User: A histidine gives this target its name, and histidines sit in the helical site a nanobody is designed to cover. The target is a putative two-component system histidine-containing phosphotransfer protein from Flavobacteriaceae, possibly just one domain of it.

Target sequence: MEQPNLDYINEIAGGDPTFVDKLLDVVKKELPEEIQLYEKNFNDSAFAKAAENVHKLKHKLGILGLSQGYELAIAYEEELRNGKSTLKKKFDSLLDSCNRFISDL

Starting nanobody: QVQLVESGGGLVQAGGSLRLSCAASGFNIRFLEVAWYRQAPGKEREWVAAITPIVNRTKYADSVKGRFTISRDNAKNTVYLQMNSLKPEDTAVYYCYVENILEYWGQGTQVTVSA

Folding the sequences together gives this model.
Amino acid sequence: MEQPNLDYINEIAGGDPTFVDKLLDVVKKELPEEIQLYEKNFNDSAFAKAAENVHKLKHKLGILGLSQGYELAIAYEEELRNGKSTLKKKFDSLLDSCNRFISDL
Amino acid sequence: QVQLVESGGGLVQAGGSLRLSCAASGFNIRFLEVAWYRQAPGKEREWVAAITPIVNRTKYADSVKGRFTISRDNAKNTVYLQMNSLKPEDTAVYYCYVENILEYWGQGTQVTVSA
């Protein structure tokens, strides 16, 4: 099972530690906020808005090294736009993993 | 500094072709989704095509399917949009967009398709 890590963030930053810190600061701030918005919109059955939330969240999954999670999020975003949510449990598990990872940084 | 620079726009007759380039500097696009958007005068910016990181999965707006091809060259840190069978309706400023946690846009390149 893939785990969150900083390999892609380091590659994106091209070895610039200041840019790494900037990306991490944004992830630490935005991930909890975006998860909260996603949960609210899903619970309100606002599935088009929840899909928009998943769209932003998938990029956080991607830069945290979750390439399979990124592909799952693509499929889940499309499900939500069609009023389906069969991938919700798997997606929420990825979010929990990411939250734990960033809280330990 | 992080920068996206589009190039390759110009004037072309209907039925012609253009290849747009989006060159990134200051960061590596290998692990990022890259998209092309376009904006015609007086209209909202609309999504055209996107390419995912790693496996290079592509997706296109219905209006350009079969005519446009997005690709990437990670060694050159560049994404391309090959535009074939151009129509006057494709006339717009074309923008490269990297959706990451900082959300970067290029400055745009003009494409004009004459009837």

How does the nanobody sit on it?

Expert: The structures here are computed, and every binding outcome is a prediction from a modeled interface, with nothing measured. Numbering is sequential along each chain, not by an antibody scheme. The binder's CDR1 loop lies against target Tyr8, Glu11, Ile12 and Phe19, and CDR2 meets Tyr70. CDR3 reaches target His55, His59 and a hydrophobic patch around Leu23 and Ile63. Each trial is compared with the parent, the best design so far.

User: The first trial is Glu103Asp in CDR3, where the glutamate has no lasting contact with the target. What happens?

Expert: Predicted affinity is essentially unchanged, and the parent stays. Aspartate finds no partner either, so shortening the side chain probably matters little. Elsewhere, binder Asn28 gains contact with target Glu11, while binder Ile101 loses target Lys60.

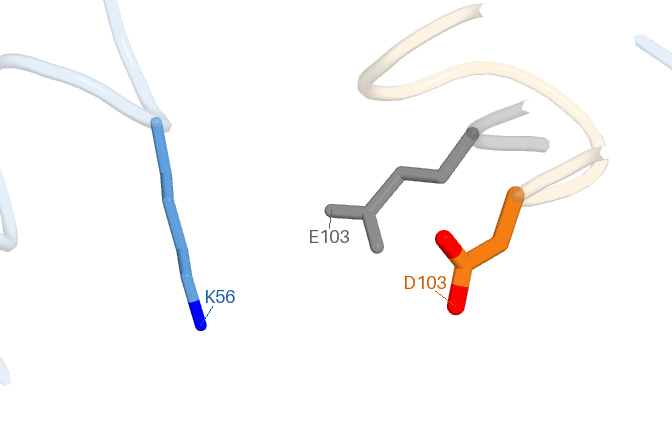
Glu103Asp near target Lys56, with the old side chain in gray, the new one in orange and target residues in blue. Only one of the repeated predictions is pictured each time, with dashes for its possible hydrogen bonds; the discussion ignores those that don't recur across predictions.

User: In CDR1, Phe31 rests against target Tyr8 and Glu11. What does Phe31Trp do?

Expert: It is predicted to stabilize the complex and becomes the parent. Tryptophan keeps those contacts, reaches target Ile12 and hydrogen-bonds to Glu11. Its larger ring and polar NH seem to suit this partly greasy, partly charged surface, although binder Arg57 loses its salt bridge to target Glu71.

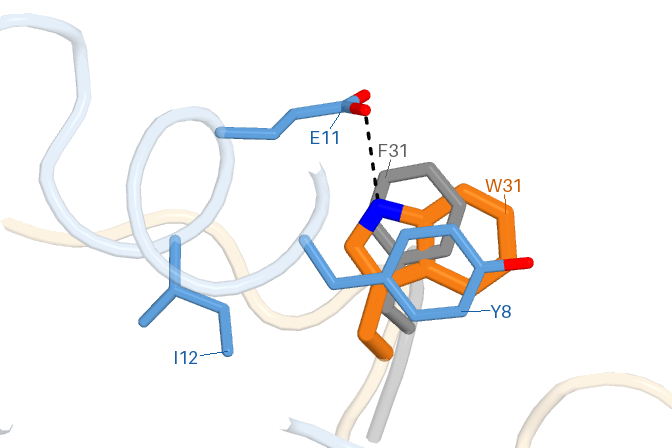
Phe31Trp with target Tyr8, Glu11 and Ile12.

User: And Ile101Tyr? That CDR3 isoleucine nestles among target Leu23, Val26, Lys60 and Ile63.

Expert: The result is a large predicted loss, so isoleucine stays. No reliable pose emerges, leaving the new contacts unknown. A long ring with a hydroxyl may fit poorly into this mostly aliphatic patch.

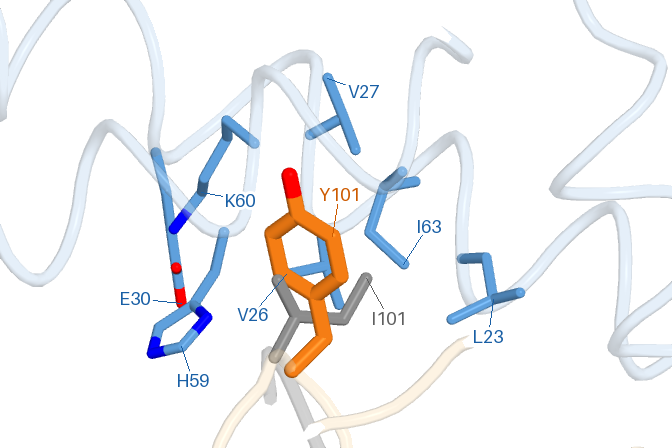
Ile101Tyr among target Leu23, Val26, Val27, Glu30, His59, Lys60 and Ile63.

User: Next door, Asn100 makes no consistent target contact. How does Asn100Tyr fare?

Expert: Predicted affinity is much higher, and the mutation is carried forward. Tyrosine lies against target His55, Lys56 and His59 and hydrogen-bonds to His55, probably filling space that asparagine leaves unused. Its neighbors adjust: binder Glu99 gives up its own bond to His55, and Ile101 trades target Leu23 for His59. Binder Thr52 also eases away from target Tyr70.

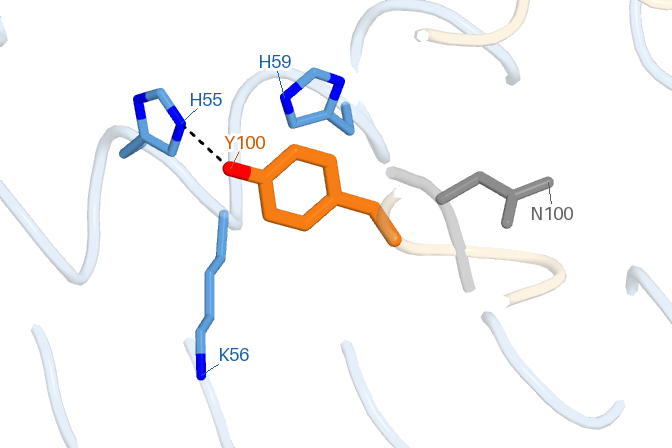
Asn100Tyr with target His55, Lys56 and His59.

User: What about Leu32Tyr in CDR1, where the leucine touches target Ile12?

Expert: This is predicted to destabilize the complex severely, and the parent keeps leucine. The variant has no trustworthy pose. One possibility is that the space beside Ile12 takes a modest hydrophobic side chain but not a tyrosine ring.

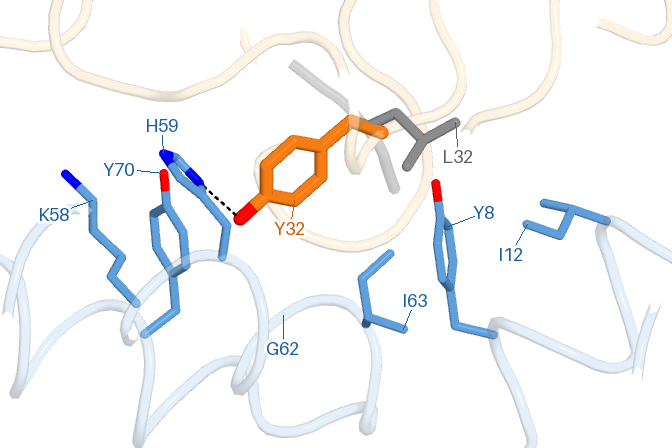
Leu32Tyr amid target Tyr8, Ile12, Lys58, His59, Gly62, Ile63 and Tyr70.

User: Trp31 covers target Tyr8, Glu11 and Ile12, with a hydrogen bond to Glu11. What comes of Trp31Glu?

Expert: Predicted affinity drops sharply, so tryptophan remains. No dependable pose shows the new contacts, but glutamate removes the ring and would bring negative charge toward target Glu11. Both changes could contribute.

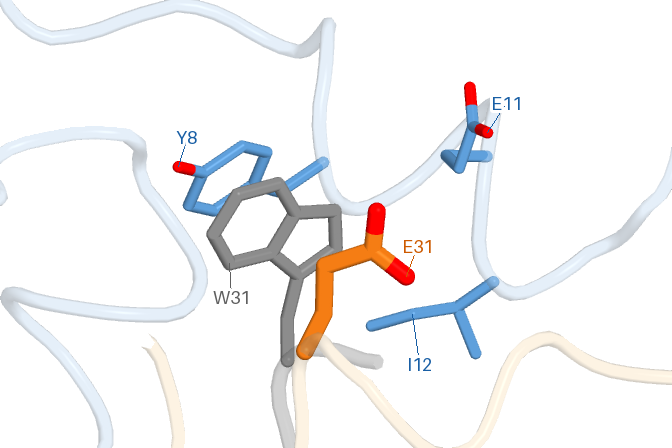
Trp31Glu with target Tyr8, Glu11 and Ile12.

User: In CDR2, Ile54 now touches target Ser67 and Tyr70. How does Ile54Val compare?

Expert: It brings a large predicted loss and is set aside. Valine keeps Tyr70 but no longer touches Ser67. Isoleucine's extra reach may complete the fit, though so small a contact change hardly explains the size of the effect.

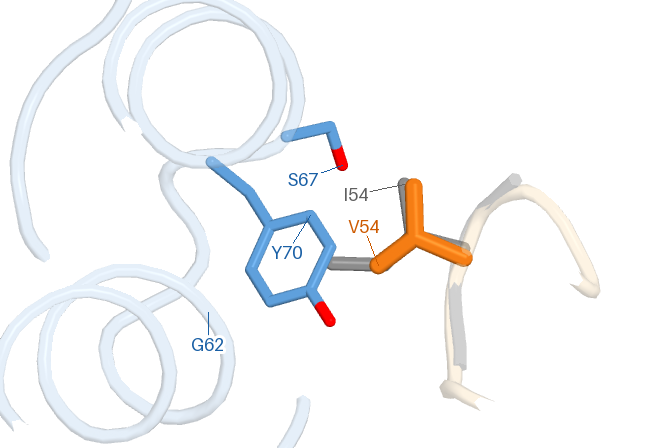
Ile54Val with target Gly62, Ser67 and Tyr70.

User: Its neighbor Pro53 also leans on target Tyr70. What does Pro53Val give?

Expert: Predicted affinity is far lower, and proline stays. Valine makes no sustained target contact, and binder Ile101 loses target His59. Proline probably offers both a ring face for the tyrosine and a restrained backbone that shapes CDR2.

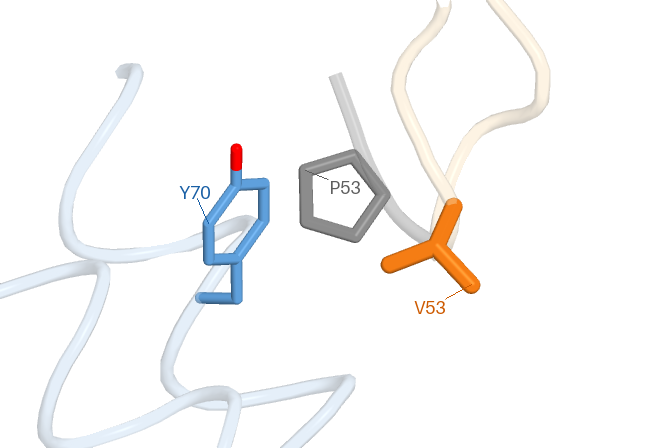
Pro53Val beside target Tyr70.

User: What about Trp31Arg, replacing the ring that spans target Tyr8, Glu11 and Ile12?

Expert: The mutation is predicted to destabilize the complex strongly and is not kept. Yet arginine touches the same residues, hydrogen-bonds to Tyr8 and forms a salt bridge with Glu11, while binder Arg57 regains target Glu71. The contacts alone do not explain this. Since both charged replacements fare badly and tryptophan beats phenylalanine, a broad aromatic face seems to matter more here than charge pairing.

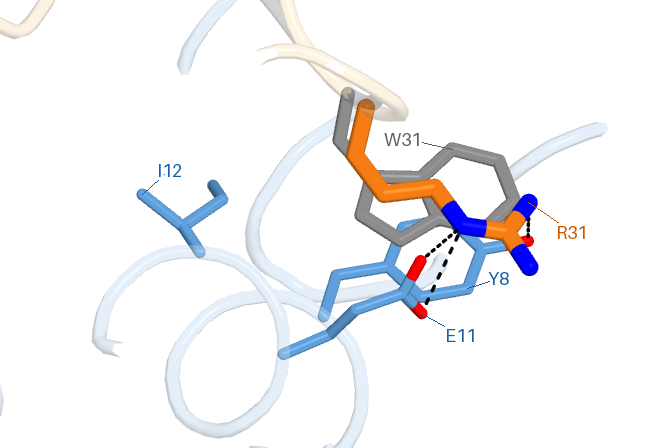
Trp31Arg with target Tyr8, Glu11 and Ile12.

User: Phe27 in CDR1 sits against target Phe19. What is the effect of Phe27Ile?

Expert: A large predicted loss leaves the parent as it is. Isoleucine still touches Phe19 and adds target Ile12. In CDR3, Ile101 exchanges target His59 for Val26, and Leu102 picks up target Lys22. Ring-to-ring packing with Phe19 may be something a branched side chain cannot replace.

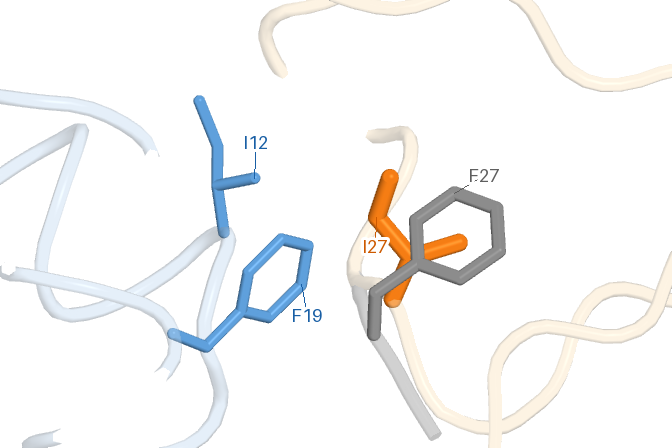
Phe27Ile with target Ile12 and Phe19.

User: Now Asn28Arg/Thr52Asp. In CDR1, Asn28 touches target Glu11 and Ile12, with a backbone hydrogen bond to Ile12. In CDR2, Thr52 only grazes target Tyr70. How does the pair do?

Expert: Together they give a predicted gain, and both enter the parent. Arg28 keeps the asparagine's contacts and backbone bond, while Asp52 presses against Tyr70 and hydrogen-bonds to it. Binder Phe27 also reaches target Ile12. Positive charge near Glu11 and the new bond to Tyr70 could each help, but neither mutation is tried alone, so the credit cannot be divided.

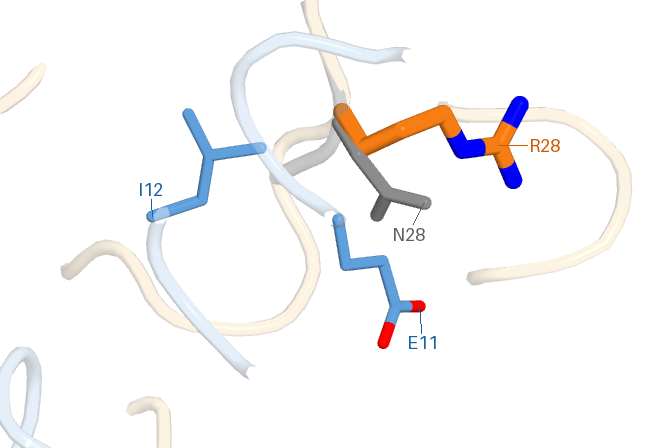
Asn28Arg, one mutation of the pair, with target Glu11 and Ile12.

User: With Arg28 lying along target Glu11 and Ile12, what does Arg28Asp do?

Expert: Predicted affinity falls steeply, so arginine is retained. The backbone bond to Ile12 survives, but the packing is gone and aspartate sits close to the like-charged Glu11. Repulsion is a likely cause, given that neutral asparagine and positive arginine are both accommodated.

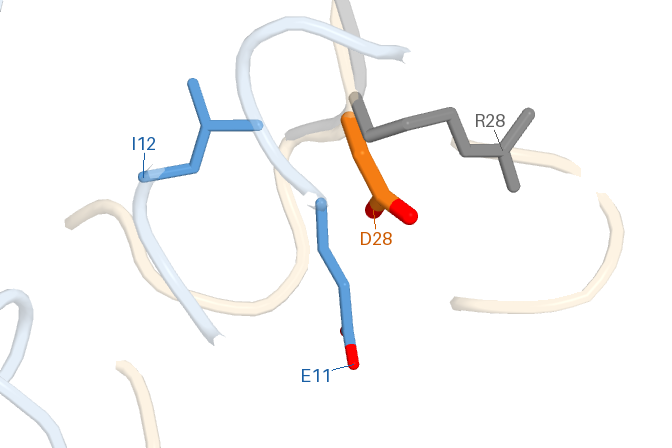
Arg28Asp with target Glu11 and Ile12.

User: Leu102 in CDR3 contacts target Phe19 and Leu23. What about Leu102Ala?

Expert: It is predicted to destabilize the complex, and leucine stays. Alanine holds no contact with the target, probably because it is too short to cover that hydrophobic surface. A new hydrogen bond from binder Tyr104 to target Lys22 apparently does not compensate.

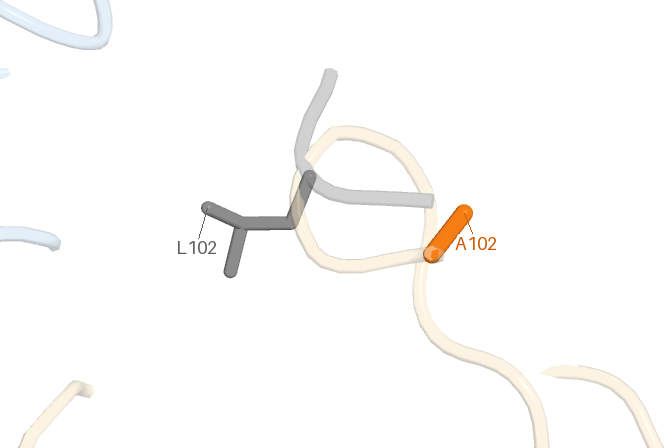
Leu102Ala, with the old binder laid onto the new pose and no target residue close enough to be drawn.

User: How about Phe27Glu/Trp31Glu? Phe27 touches target Ile12 and Phe19, and Trp31 still covers target Tyr8, Glu11 and Ile12.

Expert: The pair produces a large predicted loss and is dropped. No credible pose is found. Swapping aromatic rings for acids likely strips away hydrophobic packing and adds repulsion near Glu11. Trp31Glu alone is already very damaging in an earlier parent, so the share due to Phe27Glu is unknown.

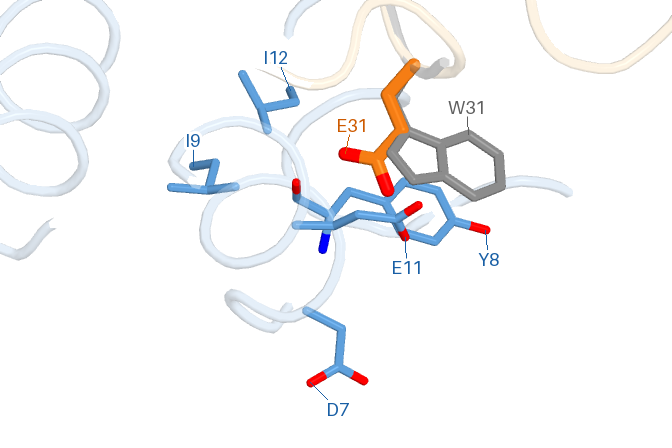
Trp31Glu from the double variant, laid onto the parent's pose, with target Asp7, Tyr8, Ile9, Glu11 and Ile12.

User: Glu99 in CDR3 has no persistent target contact in this parent. What happens with Glu99Gln?

Expert: Predicted affinity is higher, making this the new parent. Glutamine has no persistent contact either, so the contacts offer no explanation. Removing an unpaired charge near the interface might help, but that is conjecture.

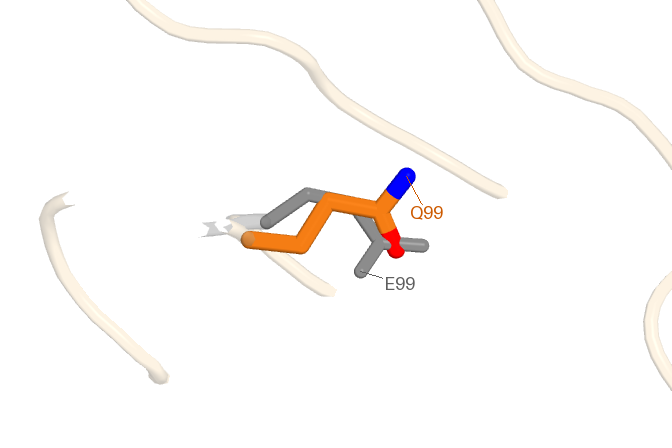
Glu99Gln, with no target residue close enough to be drawn.

User: And Arg57Lys in CDR2, where the arginine just brushes target Ile74?

Expert: Predicted affinity holds about level, and the parent keeps arginine. Lysine makes no regular target contact. The position seems peripheral enough for either positive side chain to serve.

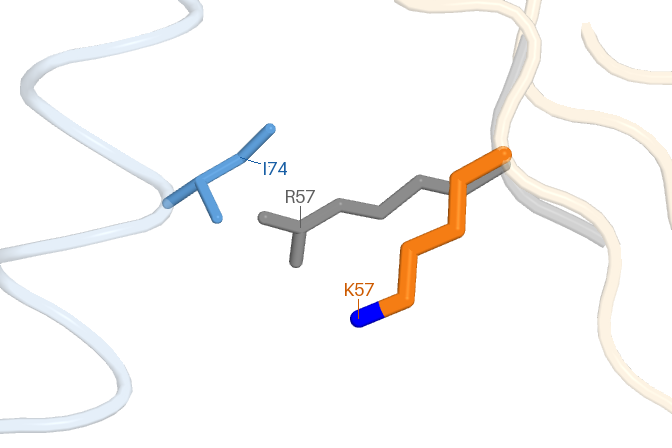
Arg57Lys near target Ile74.

User: Which design comes out best overall?

Expert: The one carrying Asn28Arg/Phe31Trp/Thr52Asp/Glu99Gln/Asn100Tyr. Its predicted affinity is much higher than the starting nanobody's, and its interface is modeled with confidence.

Final sequence: QVQLVESGGGLVQAGGSLRLSCAASGFRIRWLEVAWYRQAPGKEREWVAAIDPIVNRTKYADSVKGRFTISRDNAKNTVYLQMNSLKPEDTAVYYCYVQYILEYWGQGTQVTVSA

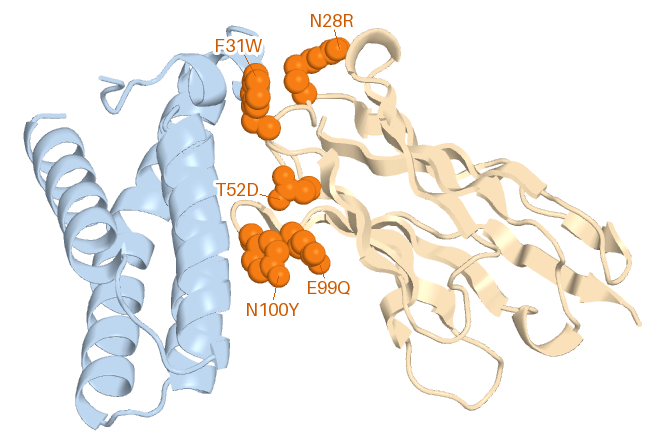
The whole final complex, with the target in pale blue, the binder in pale orange and the side chains that differ from the start as orange spheres.

User: So what does this target want from a binder?

Expert: The predictions favor aromatic side chains in specific places: binder Trp31 over target Tyr8, Glu11 and Ile12, Phe27 against target Phe19, and Tyr100 along target His55, Lys56 and His59. Between them, they favor aliphatic packing, with binder Leu32 on target Ile12, Ile101 by target Lys60 and Ile63, and Leu102 on target Phe19 and Leu23.

Around target Tyr70, the preferred binder residues are Pro53 and Ile54, joined by a hydrogen-bonding Asp52, whose predicted benefit is seen only together with Arg28 near target Glu11. Neutral glutamine is favored over glutamate at binder position 99, while positions 57 and 103 tolerate the conservative swaps tried.

On the binder, the predictions argue against acid at position 28, either charge at 31, tyrosine at 32 or 101, replacing the rings at 27 or 53, and shortening the side chains at 54 or 102.